# Fitting a minibinder to the phenylalanines, loops and tail of FtsZ

A phenylalanine juts from a helix of FtsZ, the bacterial cell division protein, with other aromatic rings for company. The site around it also takes in glycine-rich loops and a helical stretch at the end of the target chain.

The target sequence: MRDDDFVASFARIKVVGVGGGGGNAVNRMMEAGVDGVEFIAVNTDAQMLLNSQAPVTVRIGDKLTKGLGAGGRPEIGERAAEESMDTLAEVLRGSDMVFITAGMGGGTGSGASPIVAKLARETGALTVGVVTKPFDFEGAKRRRVADEAIANLKEHVDALITIPNQGLIGLVDPKTPFAEAFRIADDVLRQGIQGISDLIVKPGMINLDFADVKSIMRDAGSALMAIGRGGGEDRCIDAAKAAISSPLLEMSIEGATGVLYNISGGGDLSIAEVSEAAEIIRQAADDDAEIIFGTTIDDSLGRDVTITLIATGFQGGRSSRQRPMADRRSQRPAPSAETTPAQPRQRQPVLPDDEWSEPAILRFLRERQ

The starting minibinder, 79 residues long: DDEELIEIFRSVLTGQKMLAKNIKTKEVKLVPNGDEEIINSDDYIIYDRENSILSFYFYEIASESPKLKEEYEKLLEEN

A model of the two together, with the target as the first chain:
Amino acid sequence: MRDDDFVASFARIKVVGVGGGGGNAVNRMMEAGVDGVEFIAVNTDAQMLLNSQAPVTVRIGDKLTKGLGAGGRPEIGERAAEESMDTLAEVLRGSDMVFITAGMGGGTGSGASPIVAKLARETGALTVGVVTKPFDFEGAKRRRVADEAIANLKEHVDALITIPNQGLIGLVDPKTPFAEAFRIADDVLRQGIQGISDLIVKPGMINLDFADVKSIMRDAGSALMAIGRGGGEDRCIDAAKAAISSPLLEMSIEGATGVLYNISGGGDLSIAEVSEAAEIIRQAADDDAEIIFGTTIDDSLGRDVTITLIATGFQGGRSSRQRPMADRRSQRPAPSAETTPAQPRQRQPVLPDDEWSEPAILRFLRERQ
Amino acid sequence: DDEELIEIFRSVLTGQKMLAKNIKTKEVKLVPNGDEEIINSDDYIIYDRENSILSFYFYEIASESPKLKEEYEKLLEEN
Repeated sequence: MRDDDFVASFARIKVVGVGGGGGNAVNRMMEAGVDGVEFIAVNTDAQMLLNSQAPVTVRIGDKLTKGLGAGGRPEIGERAAEESMDTLAEVLRGSDMVFITAGMGGGTGSGASPIVAKLARETGALTVGVVTKPFDFEGAKRRRVADEAIANLKEHVDALITIPNQGLIGLVDPKTPFAEAFRIADDVLRQGIQGISDLIVKPGMINLDFADVKSIMRDAGSALMAIGRGGGEDRCIDAAKAAISSPLLEMSIEGATGVLYNISGGGDLSIAEVSEAAEIIRQAADDDAEIIFGTTIDDSLGRDVTITLIATGFQGGRSSRQRPMADRRSQRPAPSAETTPAQPRQRQPVLPDDEWSEPAILRFLRERQ
Repeated sequence: DDEELIEIFRSVLTGQKMLAKNIKTKEVKLVPNGDEEIINSDDYIIYDRENSILSFYFYEIASESPKLKEEYEKLLEEN
């Protein structure tokens, strides 16, 4: 039983990684040292869970799948979660906020995520989905499965942040090995969740509390996320411009009714720099949008600055939003920061190890050509 | 031989087989999906139809030949 004079002002945040993609994202977050949240890995695949770094693991659908996974079939993932609802509810109990992260298009993530989300909301937690849509190379069927799963999940979360994996290609050097894109996708999920959770659990120059985040996220519906990074003399300006012009924002932020962002930087981050970034984002957003932001101290960034931006409420916004995108796009209403120098200079500190140089699977396939 | 690759693609995408990479030797073999000896061993990393990195490697190999790519995309749509 918790003591009433205990510091109850800290929200209890859980991050649930569902399926292989969600589990990979959780592992990435733990490797990056993300704290202040509780990690849970949920999967039908027993081997994936044995390799999980999460302190809490839940194997769902043990009777149905025998620990062998959902085979890419969302209906199996759904039934697996239904088989294990009591266990899922138990690990979600006592949460103020639950992030559900998954890669959409597979079996477990697509099928089980809506069930997990429903259970999380039934506990009274603010429930936020942070999910990926598959790359184009994964095929049209996988995309259709993902689209259906996203629509289903949306009914059971307060906000659903969707990250188009295909848009990540626009964020990297065209010569970046395609295999590295998957590690980047995991890292984007980490940055999105960490950017929001840090606003709640970590102190900064400009503080938000859980109520502030809740006001923007509750019943927010579809949301888009962007990340901008900057270094050097104009780092905050550059990060802001990169965020608002990000290919991950499939629509202009002018259409958003809410904007939440986190400016992360080291102890040398100044209020003048923060004010410059805030002004850029304010000018890019609709005049009537609710805009809330905070800062987080993250010494691991060195002198770099990262801005994580969440835009909400795209459907049903004000009349200034375009009905057809083509009419608005012909005048280039997006911020003109296409030369924004938010180059990914600092990808390597949290990015994958050198195993990308070990092409055993690719060699196996080429030997059979 | 494209025929062997197409059969590997088919067997993995249909869920009949999976690839297993030995952690120590780095050798890769195609095995039945659910092979208990492989799954229960600490010595292997499993790559099945749901693994996005395997999907990328399949796509990269398939893209080296228009004929192979056409067959691979057909298999993706069917599965």

All structures and changes in binding described here were computed, and none was checked by experiment. Each candidate was made from the best design so far, called the template, and compared with it.

## Around the rim

Once N33F was introduced, binding was expected to increase relative to the starting design. The binder's Asn33, in a loop, had no lasting partner, whereas Phe33 rested against the target's Leu68. Covering that leucine with a nonpolar ring probably helped, and binder Ile8 also picked up target Phe364. N33F entered the template.

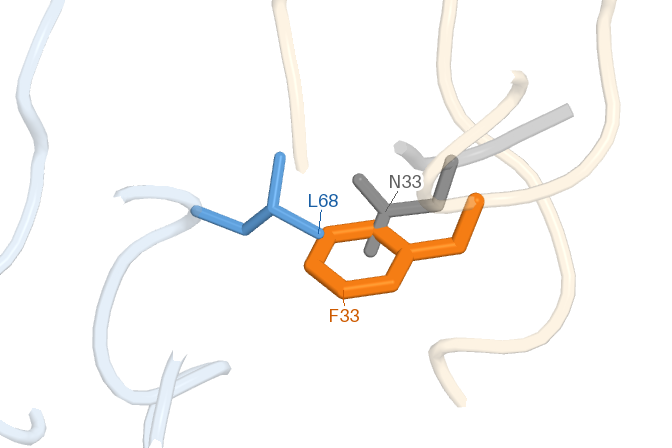
N33F beside target Leu68, with the old side chain in gray, the new one in orange and the target in blue. Each close-up shows one of several predicted models, with close polar atoms joined by dashes; the text goes by what most predictions agree on, which may be fewer bonds.

The binder was next altered by E4R and E77I, and its predicted grip loosened sharply. Glu4 in its first helix and Glu77 in its fourth had formed salt bridges with the target's Arg368 and Arg144, respectively. Losing those charge pairs may have hurt, but the candidate could not be placed reliably on the target, and neither mutation could be singled out. Both were dropped.

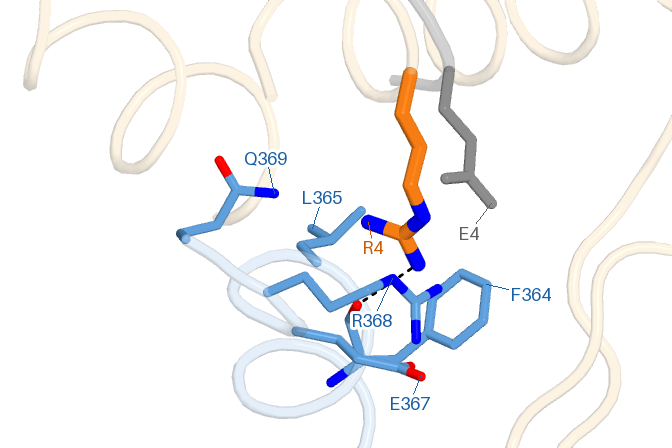
E4R with target Phe364, Leu365, Glu367, Arg368 and Gln369.

The D1Y and F56I mutations together severely compromised predicted affinity. The binder's Asp1 had made backbone hydrogen bonds with target Arg368 and Gln369, while Phe56, in its third helix, had nestled among target Phe137, Phe178 and Phe182. Removing that ring was a plausible cause, although no trustworthy arrangement of the complex emerged to support it. The template stayed unchanged.

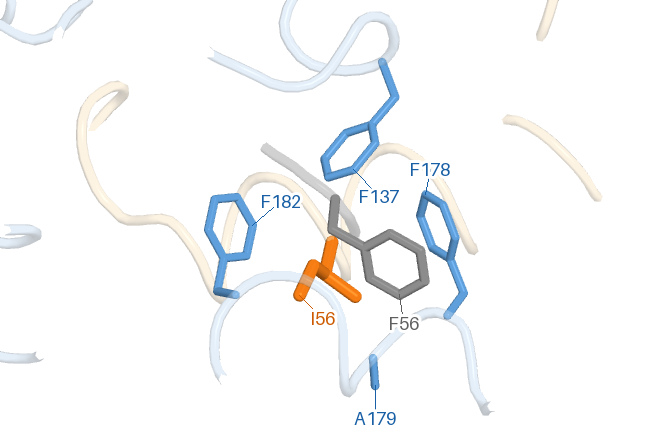
F56I with target Phe137, Phe178, Ala179 and Phe182.

## The aromatic patch and the tail

Variant S55F, modelled against the target, showed a gain in affinity. Ser55 in the binder's third helix had only grazed target Phe137. The larger Phe55 lay against Phe137, Glu138 and Arg142, probably covering both the ring and the carbon stems of the charged side chains. Elsewhere, binder Glu50 gained hydrogen bonds to target Thr108 while losing its bond to Gly71. S55F was kept.

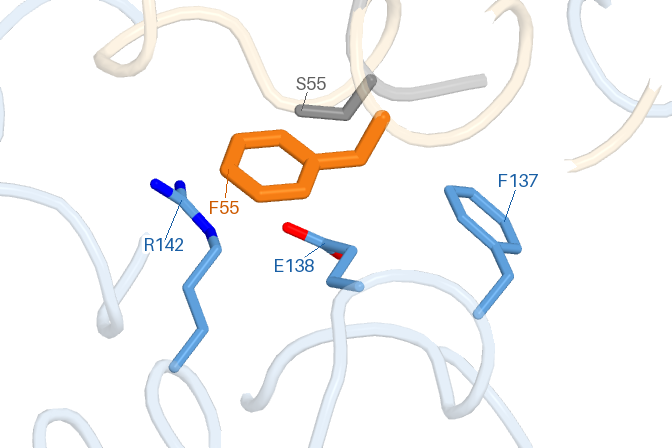
S55F with target Phe137, Glu138 and Arg142.

With I53V, the binder was predicted to grip about the same. Shortening this third-helix side chain removed its contact with target Phe182, and binder Ile8 let go of target Phe364. Apparently neither contact contributed much. The template retained Ile53.

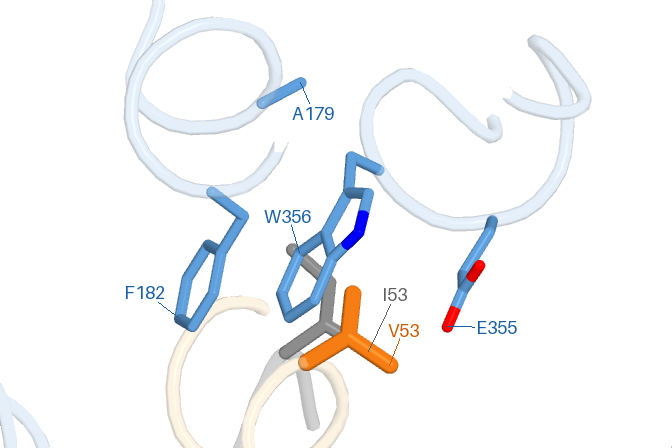
I53V with target Ala179, Phe182, Glu355 and Trp356.

Once V28A and Y47F were combined, binding was expected to fall far below the template's. Val28, on the binder's second strand, had touched target Ala360, Ile361 and Phe364, and Tyr47, on its third strand, had leaned on Ile361. Now the binder shifted: Ala28 met target Leu362 and Leu365, Phe47 had no stable partner, and binder Leu5 lost its hold on the tail. The original pair may have helped seat the tail, though their roles were not separated. Neither mutation was kept.

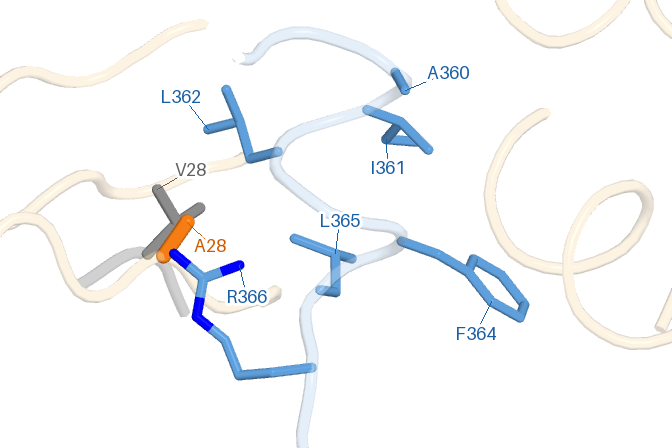
V28A with target Ala360, Ile361, Leu362, Phe364 and Leu365.

The binder was altered by F56H, which loosened its modelled grip. Its His56 still touched target Phe137 and Phe178, so the pattern of contacts did not explain the loss. A smaller, more polar ring was presumably a poorer match for these oily neighbours. Phe56 stayed.

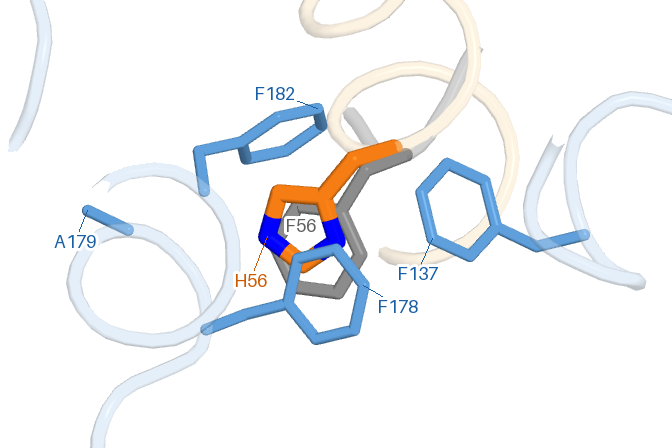
F56H with target Phe137, Phe178, Ala179 and Phe182.

The D1G and I53K mutations boosted predicted affinity. At the binder's N-terminus, Asp1 had rested on target Gln369, whereas Gly1 made a backbone hydrogen bond with Arg368. Binder Lys53 preserved the isoleucine's contact with target Phe182 and added a salt bridge to Asp353. Lysine can suit such a boundary, with its nonpolar stem and charged tip, but either mutation could have supplied the gain. Both joined the template.

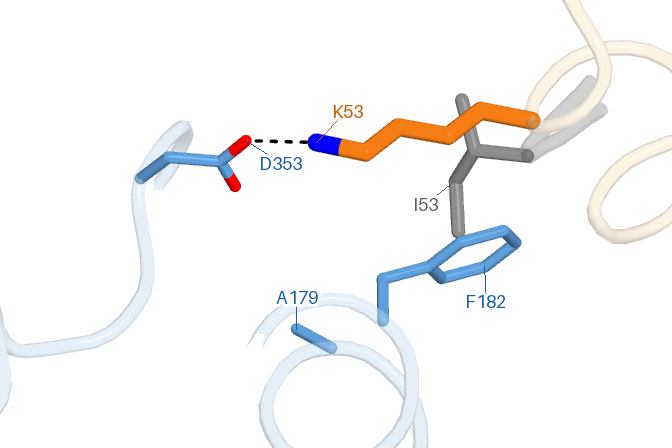
I53K with target Ala179, Phe182 and Asp353.

## The tip of the tail

Variant E64N showed essentially no change in computed affinity. Glu64, in the binder's third helix, had a salt bridge to target Arg366 and a hydrogen bond to Gln369. Asn64 merely brushed Gln369, which instead bonded to the backbone of binder Ile61. The new bond may have compensated, or the original ones may have been worth little. Glu64 was retained.

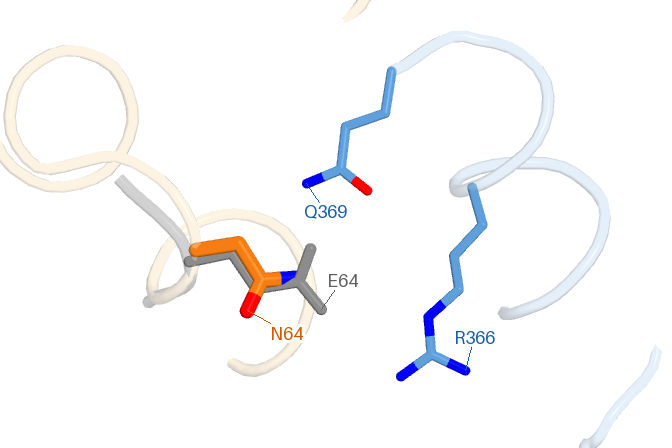
E64N with target Arg366 and Gln369.

With G1S and E64D, the predicted grip was again about the same. Binder Ser1 kept the bond to target Arg368, understandably for an interaction between backbones. The shorter Asp64 still reached target Gln369 but lost Arg366, further suggesting that this salt bridge was dispensable. Neither mutation was carried forward.

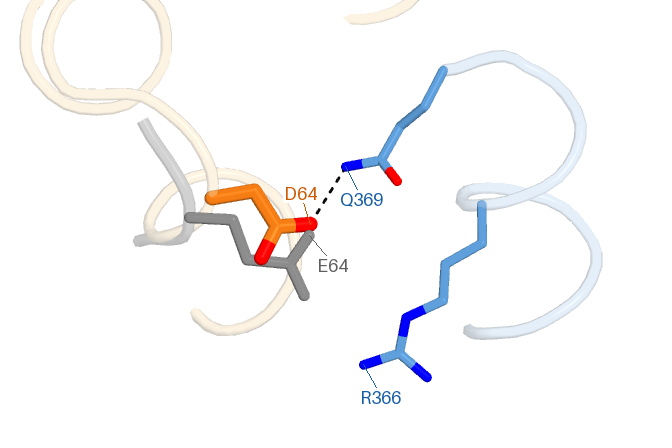
E64D with target Arg366 and Gln369.

## The glycine-rich loops and their neighbours

Once E50A was made, binding was expected to decrease steeply. From a binder loop, Glu50 had hydrogen-bonded to the backbones of target Gly72, Gly107 and Thr108, and to the Thr108 side chain. Ala50 only skimmed Gly71 and Gly72. Backbone NH groups in glycine-rich loops often cradle a negative charge, so the missing carboxylate was the likely cause. New contacts from binder Arg49 to target Gly71 did not make up for it, and Glu50 stayed.

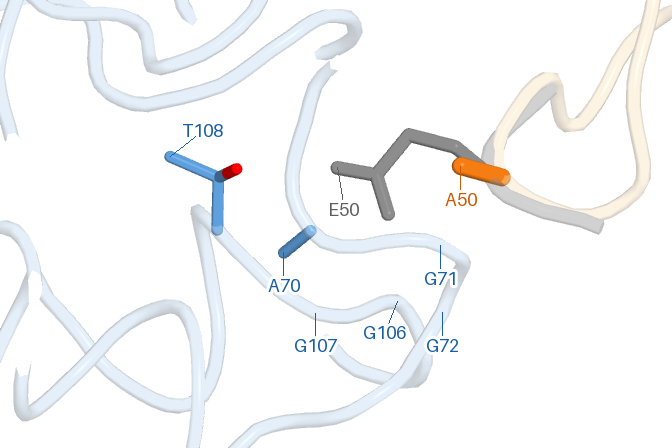
E50A with target Ala70, Gly71, Gly72, Gly106, Gly107 and Thr108.

The binder was altered by I39Q and S52Y, and its predicted grip tightened. In its second helix, Gln39 kept the isoleucine's contact with target Leu68 and added a hydrogen bond to Asp45. In its third, Ser52 had hardly reached the aromatic patch, whereas Tyr52 fitted against target Phe135, Phe137 and Phe182 and hydrogen-bonded to Asp186.

Both new side chains thus combined packing with a polar bond. The binder also moved, gaining contacts with target Gln47 while its Glu50 lost those with Thr108, so the improvement could not be assigned to one interaction. Both mutations were adopted.

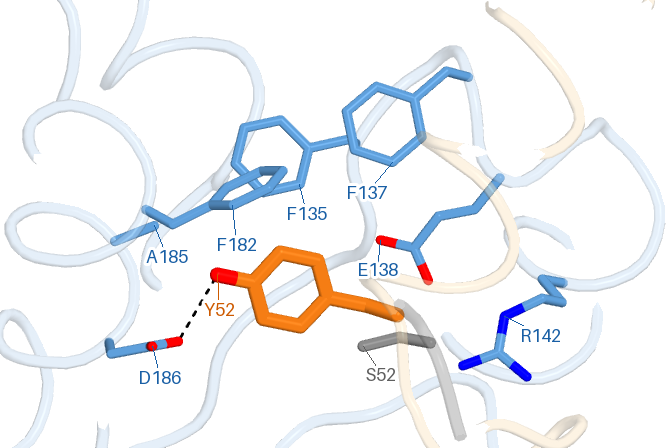
S52Y with target Phe135, Phe137, Phe182 and Asp186.

## The binder's fourth helix

The E78R mutation left predicted affinity about level. Both Glu78 and Arg78 in the binder made only glancing contact with target Lys141, probably too little for the charge reversal to matter. The template kept Glu78.

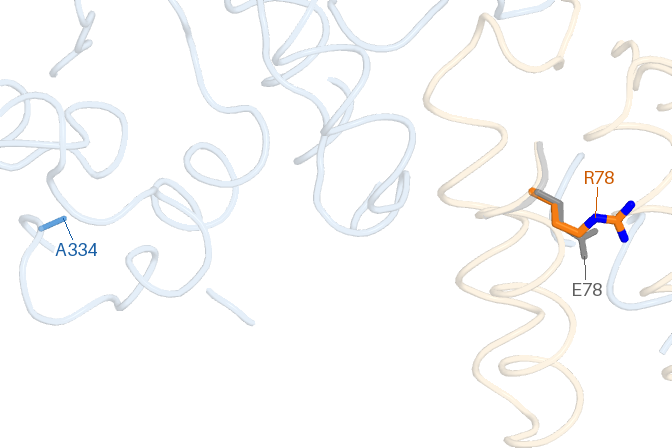
E78R with target Ala334.

Variant E77S, set against the target, gave no real change in computed affinity. The binder lost its salt bridge to target Arg144, leaving Ser77 faintly touching Lys141. Exposed charge pairs often add little because water competes for both partners, which may have been the case here. The mutation was not adopted.

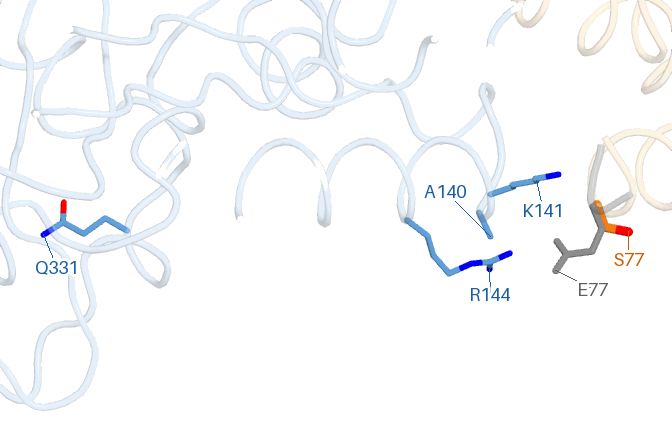
E77S with target Ala140, Lys141, Arg144 and Gln331.

## The leucine face of the tail

With I61L, the binder was predicted to grip worse. Ile61, in its third helix, had fitted against target Leu362, Leu365 and Arg366. Leu61 no longer reached Leu362, and other contacts slipped, including that of binder Tyr57 with target Phe182. Since the two side chains are the same size, the position of the branch probably mattered. Ile61 stayed.

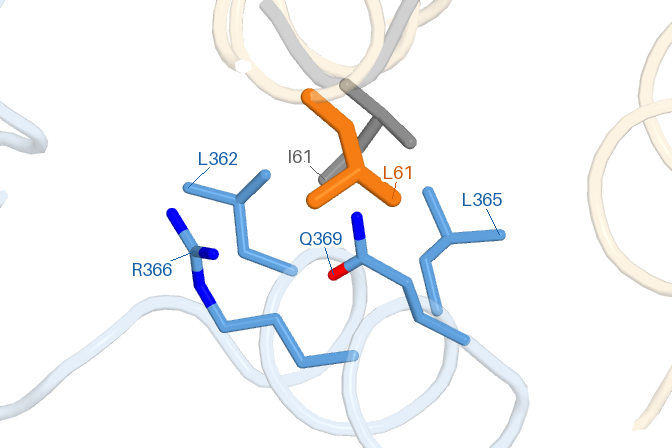
I61L with target Leu362, Leu365, Arg366 and Gln369.

Once K26D and F58E were introduced, binding was expected to drop far below the template's. Position 26, on the binder's second strand, was at the fringe of the interface before and after. Phe58, in its third helix, had pressed on target Leu365, which Glu58 scarcely met. The binder shifted and lost hydrogen bonds to target Gln47 and Gly71. Putting a charge beside a leucine was a plausible cause, though F58E was never tried alone. Both mutations were discarded.

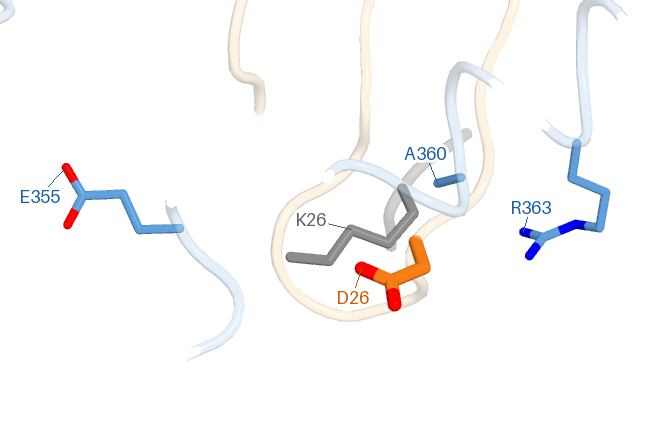
K26D with target Glu355, Ala360 and Arg363.

## The whole interface

The best design was the candidate that added I39Q and S52Y to N33F, S55F, D1G and I53K. It was predicted to bind far better than the starting design, with a confidently modelled interface.

Its sequence: GDEELIEIFRSVLTGQKMLAKNIKTKEVKLVPFGDEEIQNSDDYIIYDRENYKLFFYFYEIASESPKLKEEYEKLLEEN

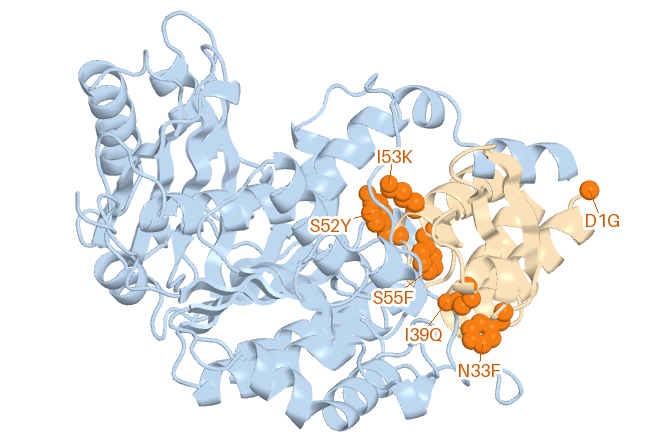
The final complex, with FtsZ in pale blue, the binder in pale orange and the side chains that differ from the start as orange spheres.

The predictions favored a binder helix that offered aromatic rings to the target's Phe137 and its neighbours. Binder Phe55 did better than serine, Phe56 did better than histidine, and Tyr52 belonged to a successful pair. At the target's loops, they favored binder Glu50 bonded to the backbones of Gly72 and Gly107, and binder Phe33 over Leu68. Along the tail, they favored nonpolar side chains, notably binder Ile61, with Val28, Tyr47 and Phe58 supported only by paired mutations. The same caution applied to binder Gly1, Gln39 and Lys53, the last of which ended up paired with target Asp186.

The binder's charges at positions 64, 77 and 78 could each be changed at little predicted cost. The moves to avoid, by these predictions, were removing the carboxylate at position 50, putting polar side chains in place of phenylalanines that faced oily surfaces, and assuming that leucine could stand in for isoleucine against the tail.